The target is a nonstructural protein from unclassified Microviridae.

Target sequence: MKKSIVVVKDTAARVFGTPFIVQAVAQAVRSLRDEVNSKEATSDLARHPDDFELYEIGSFDEDTGVITPAPEPIIVCRAKDLREAL

Starting nanobody, numbered sequentially along the chain: QVQLVESGGGLVQAGGSLRLSCAASGRTDSLYAMGWFRQAPGKERESVAAIELLLGFTHYADSVKGRFTISRDNSKNTVYLQMNSLKPEDTAVYYCAAGIDKFSLDEEEYDYWGQGTQVTVSS

Predicted structure:
Amino acid sequence: MKKSIVVVKDTAARVFGTPFIVQAVAQAVRSLRDEVNSKEATSDLARHPDDFELYEIGSFDEDTGVITPAPEPIIVCRAKDLREAL
Amino acid sequence: QVQLVESGGGLVQAGGSLRLSCAASGRTDSLYAMGWFRQAPGKERESVAAIELLLGFTHYADSVKGRFTISRDNSKNTVYLQMNSLKPEDTAVYYCAAGIDKFSLDEEEYDYWGQGTQVTVSS
Repeated sequence: MKKSIVVVKDTAARVFGTPFIVQAVAQAVRSLRDEVNSKEATSDLARHPDDFELYEIGSFDEDTGVITPAPEPIIVCRAKDLREAL
Repeated sequence: QVQLVESGGGLVQAGGSLRLSCAASGRTDSLYAMGWFRQAPGKERESVAAIELLLGFTHYADSVKGRFTISRDNSKNTVYLQMNSLKPEDTAVYYCAAGIDKFSLDEEEYDYWGQGTQVTVSS
């Protein structure tokens, strides 16, 4: 089974954060949506969603142990687009 | 389907530190969030901290911000609560909780609960 390797980019700092392995990219989108819309959140992502983007950077095959990088990072979504209306 | 076991509670003097652990077993691959809650005698249970298990976001109750840190061990399905600068008002039974659907400090969003571990902070 192939899993996705995802990472959040801080575009203001021009750096990528820690990569994570997820079963599907949609799970990472859900995680970002929850954080952006949380009243409890104090992260830079939640406070400044305009500055953060989610990327898929490759895949991991659980059957072979092989990592396949994407030729370049593939944008999945921008955190600002995940904000829910009032 | 998921069992949670807390450990690390005990008696400590004010200003001291304790580290709580919560080990999850069973069908843990579906867990989305884990959290710590506490209940002092005669009071309602309140949230302490929560961690989201996919991307590692954390939330804290205002009363513990800057003093408590929630973290996890990726390889062991274990979540920790590091409690520093403890006060007598932190005395409570501390419960670990886990959920499959939402990441929040709201205890109603958590599906599985541990039996609790006692933390006592003497003045």

All structures and binding effects described here are computed, and none has been measured.

## Mutant 1: F57→N

Is F57→N in the binder's CDR2 deleterious to binding? Yes, it is predicted to be deleterious relative to the parent, the best design so far. F57 rests against the target's L32, E35 and L45, whereas the mutant cannot be placed reliably. A small polar amide is probably a poor substitute for a ring beside two leucines.

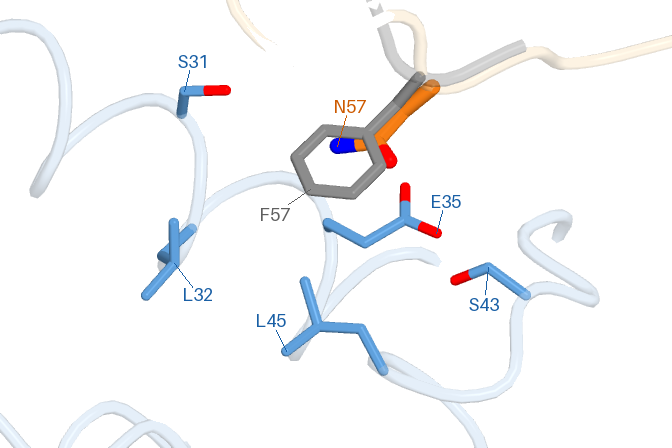
F57→N near target L32, E35 and L45, with the old side chain gray, the new one orange and target residues blue. In every panel, a dashed line is a polar contact in that particular model; the text goes by what most predictions agree on, which may be fewer bonds.

## Mutant 2: F57→R

What does F57→R mean for binding? Predicted binding is greatly reduced, again with no trustworthy binding mode. Arginine could in principle pair with the target's E35, but a flexible, charged chain seems unable to replace the ring against L32 and L45. F57 stays.

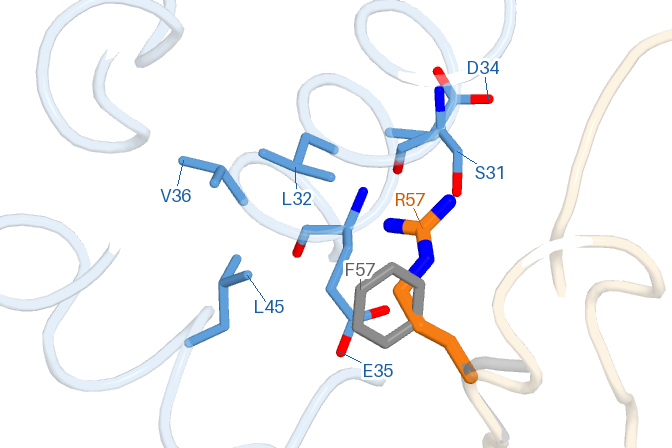
F57→R laid onto the parent's pose, near target L32, E35 and L45.

## Mutant 3: L55→G

Does L55→G in CDR2 strengthen the binder's hold? No, predicted binding gets weaker. L55 lies against the target's F20, A28 and S31, and the mutant's position on the target is uncertain. Removing the side chain probably leaves this largely nonpolar patch uncovered and may loosen the loop. L55 stays.

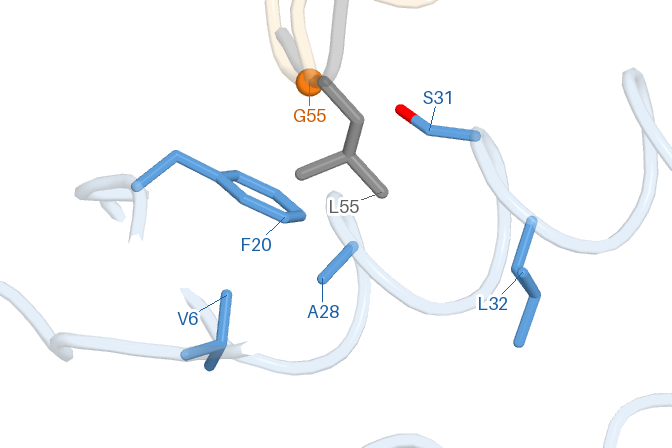
L55→G near target F20, A28 and S31.

## Mutant 4: E52→T

Does E52→T in CDR2 improve recognition of the target? No, predicted recognition worsens. E52 hydrogen-bonds to S31 on a target helix, while the mutant yields no dependable complex. Threonine can form hydrogen bonds too, but may lack the reach or the charged acceptor needed here. E52 stays.

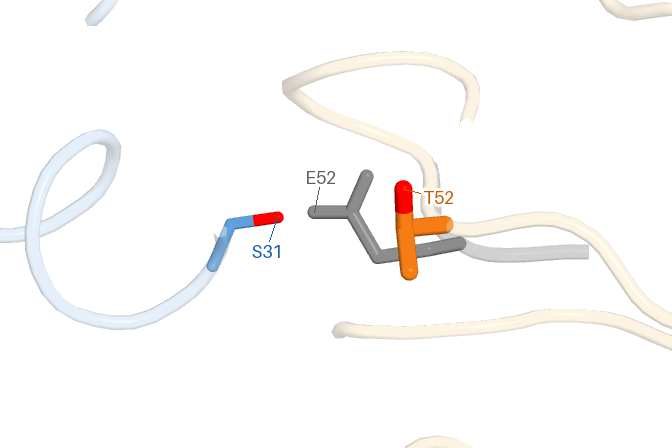
E52→T beside target S31.

## Mutant 5: F57→Y

Should you expect F57→Y to boost binding? No, expect essentially no change. Tyrosine keeps the contacts with target E35 and L45 but not L32, and the binder's D101 loses its salt bridge and backbone hydrogen bond to target R30. Set beside asparagine and arginine, this suggests that the aromatic ring is what matters. The parent keeps F57.

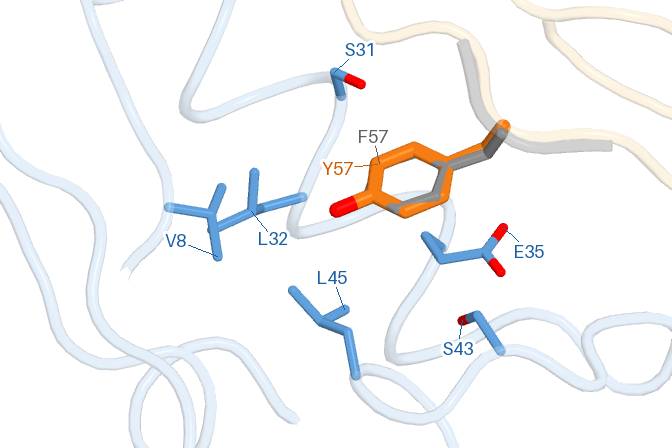
F57→Y near target L32, E35 and L45.

## Mutant 6: I100→L

Is I100→L in CDR3 deleterious to binding? No, it is predicted to be neutral. I100 makes a backbone hydrogen bond with target R30, whereas leucine only grazes that residue, and the neighboring D101 loses its salt bridge to it. These particular links to R30 therefore appear dispensable. With nothing gained, I100 stays.

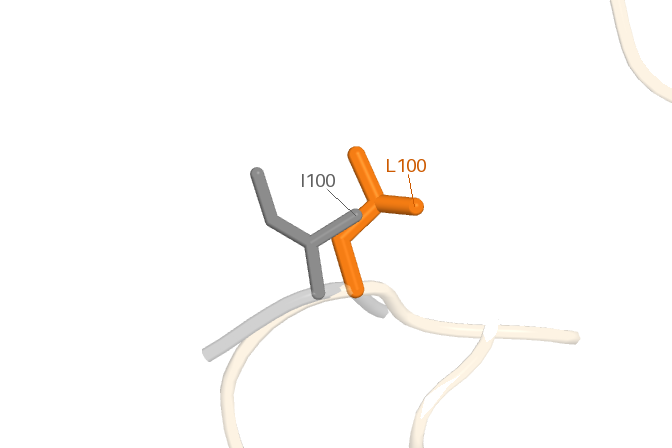
I100→L, with no target residue close enough to be drawn.

## Mutant 7: G56→S

How does G56→S in CDR2 affect binding? Predicted binding is enhanced. Glycine has no consistent contact with the target, but serine leans on F20, a strand residue that the binder's L55 also touches. The small side chain probably extends coverage of this patch and may steady the loop. This mutant becomes the parent.

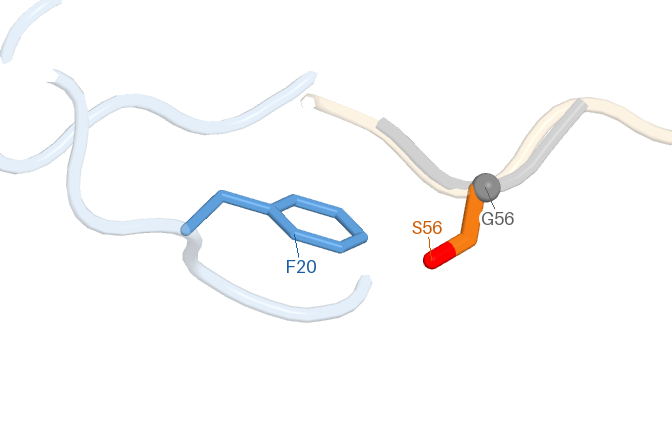
G56→S beside target F20.

## Mutant 8: L54→I

Does L54→I in CDR2 strengthen the binder's hold? Yes, it is predicted to strengthen binding. Both side chains sit against Q27 and S31 on the target helix, so the contacts do not explain the gain. Isoleucine branches closer to the backbone, which might improve the fit or restrain the loop. I54 joins S56 in the parent.

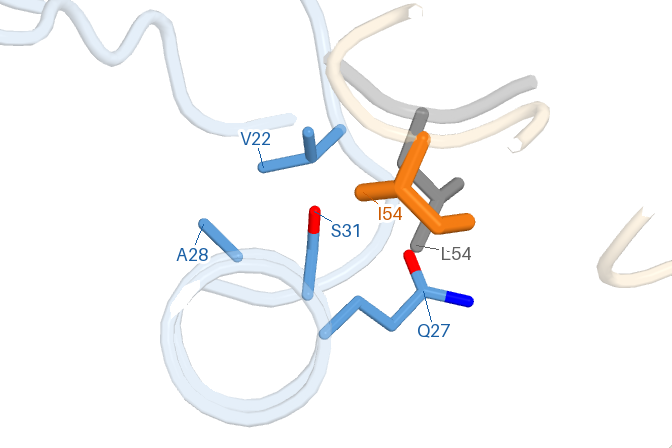
L54→I near target V22, Q27, A28 and S31.

## Mutant 9: L55→F

Does L55→F improve recognition of the target? No, predicted recognition worsens. Phenylalanine keeps leucine's contacts with F20, A28 and S31 and also reaches the target's V6, V8, L32 and L54. Elsewhere, binder Y32 picks up target S31, but H59 loses target A41 and D101 loses its backbone hydrogen bond to R30. The larger ring may fill the patch at the expense of the surrounding fit. L55 stays.

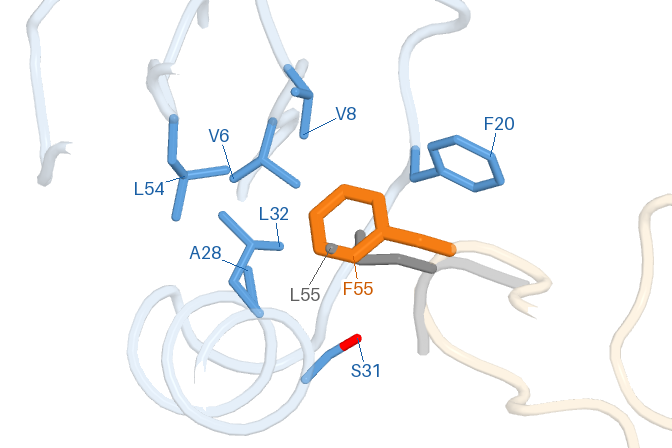
L55→F among target V6, V8, F20, A28, S31, L32 and L54.

## Mutant 10: Y32→L

Should you expect Y32→L in CDR1 to boost binding? No, expect a decline. Y32 lies against the target's R30 and D34 and hydrogen-bonds to D34, while leucine merely brushes R30. The binder's D106 also ends up near the like-charged target E40. Lost packing, the missing hydrogen bond and repulsion could all contribute. Y32 stays.

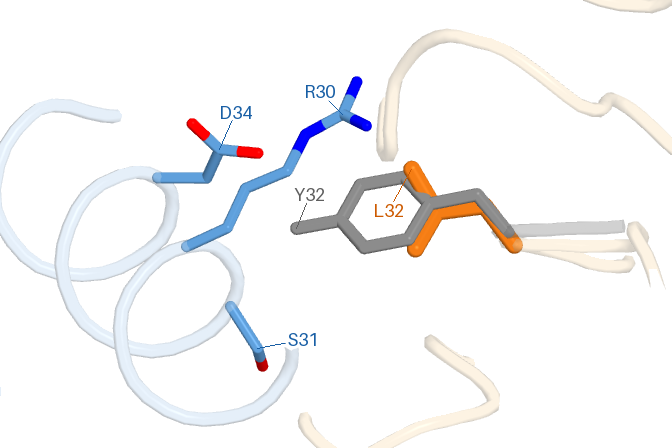
Y32→L near target R30, S31 and D34.

## Mutant 11: L55→R

Is L55→R deleterious to binding? Yes, it is predicted to be strongly deleterious. Arginine keeps target F20, trades A28 and S31 for L32, and forms a salt bridge with E35, while the binder shifts on the target. Binder Y32 gains hydrogen bonds to the backbone of R30 and S31, but F57 leaves target L32, and H59 loses both its hydrogen bond to E35 and its contact with A41. The new salt bridge apparently cannot pay for placing a charge in a nonpolar patch. L55 stays.

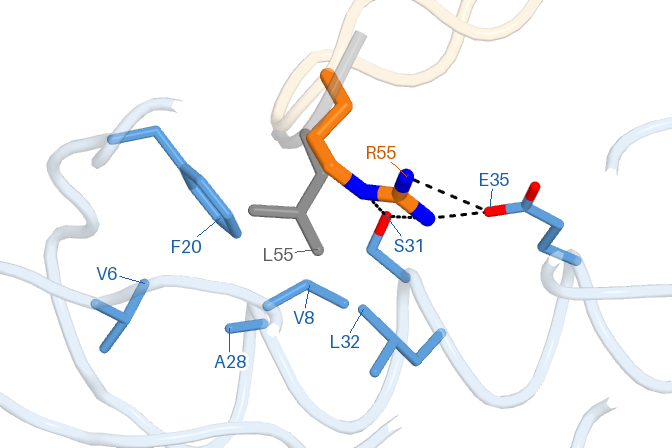
L55→R near target F20, A28, L32 and E35.

## Mutant 12: Y32→F

What is the consequence of Y32→F for binding? Predicted binding is reduced. The ring still rests on target R30 and D34, but the hydrogen bond to D34 disappears with the hydroxyl. Since leucine also lacks this bond and also fares worse, the hydroxyl probably matters in its own right. The parent keeps Y32.

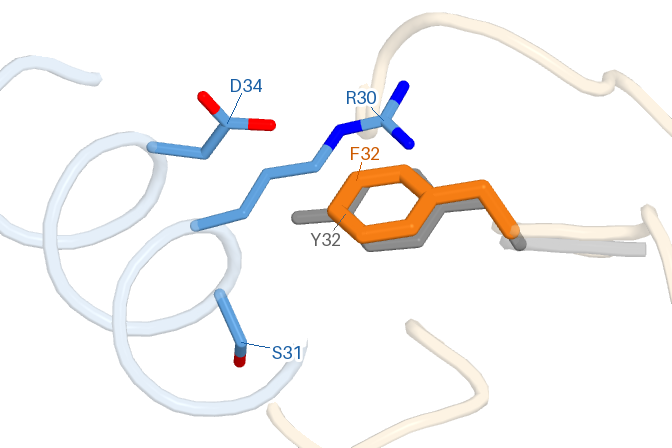
Y32→F near target R30, S31 and D34.

## Mutant 13: E52→D

Does E52→D strengthen the binder's hold? No, predicted binding stays roughly where it was. The shorter acid preserves the hydrogen bond to target S31. Binder Y32 gains contact with S31, while L105 loses a backbone hydrogen bond to target E40. Together with the threonine result, this suggests that a carboxylate matters more than its exact length. E52 stays.

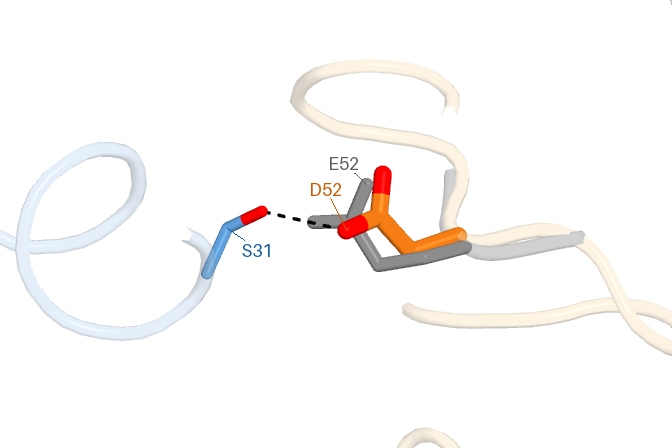
E52→D beside target S31.

## Mutant 14: H59→R

Does H59→R in CDR2 improve recognition of the target? Yes, predicted recognition improves. Histidine hydrogen-bonds to target E35 and E40 and rests on E40 and A41. Arginine keeps that packing, forms salt bridges with both glutamates and adds a hydrogen bond to S38, although binder L105 stops resting on E40. A long, positive side chain seems well matched to this acidic helix and loop. R59 is carried forward.

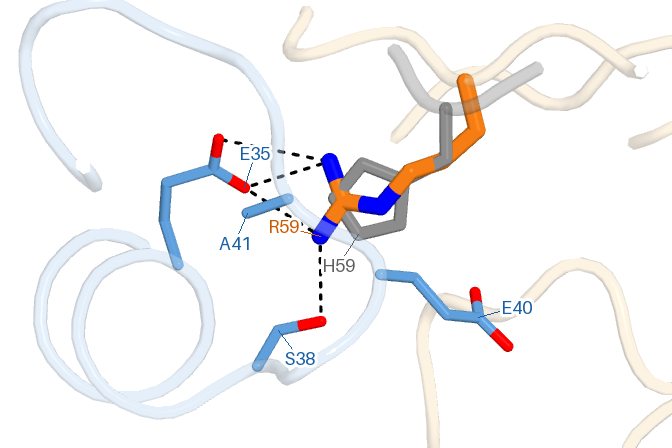
H59→R among target E35, S38, E40 and A41.

## Mutant 15: I54→L

Should you expect I54→L, which restores the original residue, to boost binding? No, expect a steep decline. Either residue touches target Q27 and S31, and the mutant even gains a backbone hydrogen bond between binder I100 and target R30. The contacts do not account for the drop, but it agrees with the earlier preference for isoleucine. I54 stays.

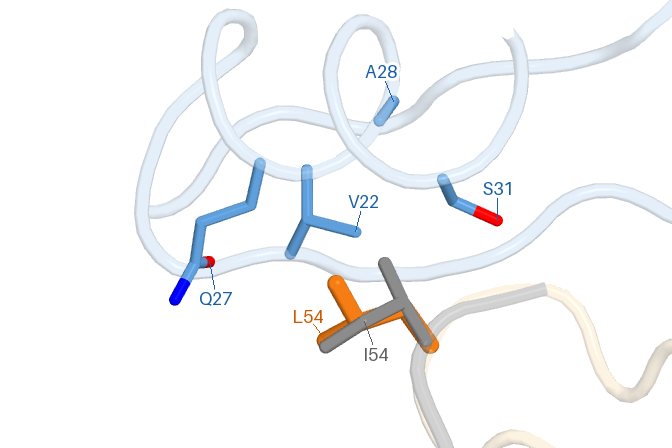
I54→L near target V22, Q27, A28 and S31.

## Mutant 16: F103→N

Is F103→N in CDR3 deleterious to binding? No, it is predicted to be advantageous. Phenylalanine only skims target E35 and E40, and asparagine only skims E40. Binder I100 gains a backbone hydrogen bond to R30, while F57 loses contact with target L45. These changes offer no clear explanation, though a polar amide may suit the acidic surroundings better than a little-used hydrophobic ring. N103 is kept.

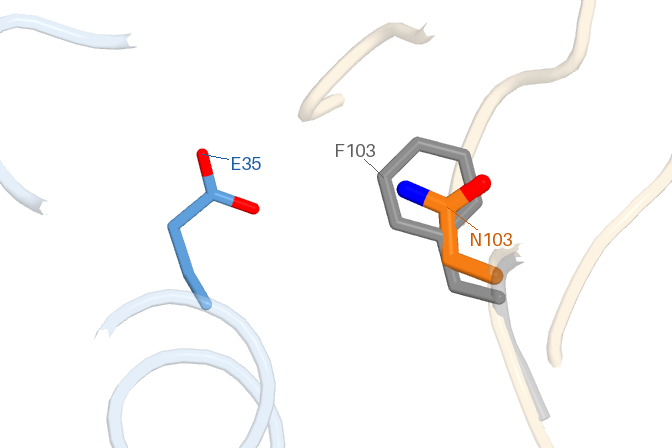
F103→N near target E35.

## The overall design

The best design combines L54→I, G56→S, H59→R and F103→N. It is predicted to bind far better than the starting nanobody, and its interface is modelled with confidence.

Final sequence: QVQLVESGGGLVQAGGSLRLSCAASGRTDSLYAMGWFRQAPGKERESVAAIELILSFTRYADSVKGRFTISRDNSKNTVYLQMNSLKPEDTAVYYCAAGIDKNSLDEEEYDYWGQGTQVTVSS

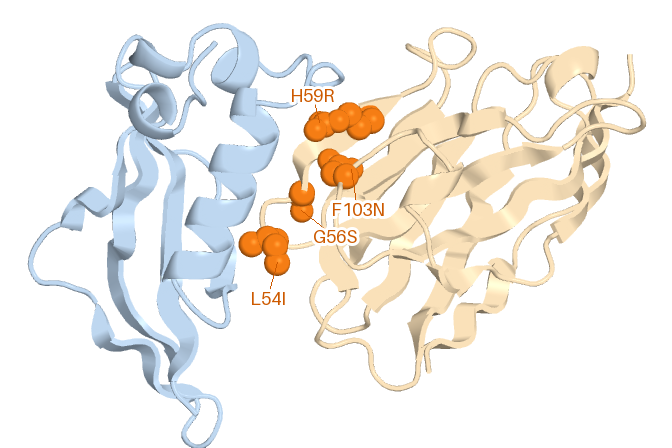
The final complex, with the target pale blue, the binder pale orange and side chains that differ from the start as orange spheres.

## What the target wants

The predictions favor an interface carried mainly by CDR2. Against the target's F20, Q27, A28 and S31, they favor isoleucine at binder position 54, a medium-sized hydrophobic leucine at 55 and serine over glycine at 56. Position 52 suits an acid that hydrogen-bonds to S31, and 57 suits an aromatic ring, which in the final design rests on E35 alone. Arginine at 59 complements the target's E35, S38 and E40.

In CDR1, tyrosine is favored at 32, with its ring on target R30 and its hydroxyl bonded to D34. CDR3 adds hydrogen bonds to R30 through I100 and D101, and to E40 through S104 and L105, with asparagine preferred to phenylalanine at 103.

The predictions argue against glycine, a bulky ring or arginine at 55, asparagine or arginine at 57, threonine at 52, leucine at 54 and losing the hydroxyl at 32. Extra contacts alone do not ensure better predicted binding, and arginine is favored where it meets the target's acids without displacing a hydrophobic side chain.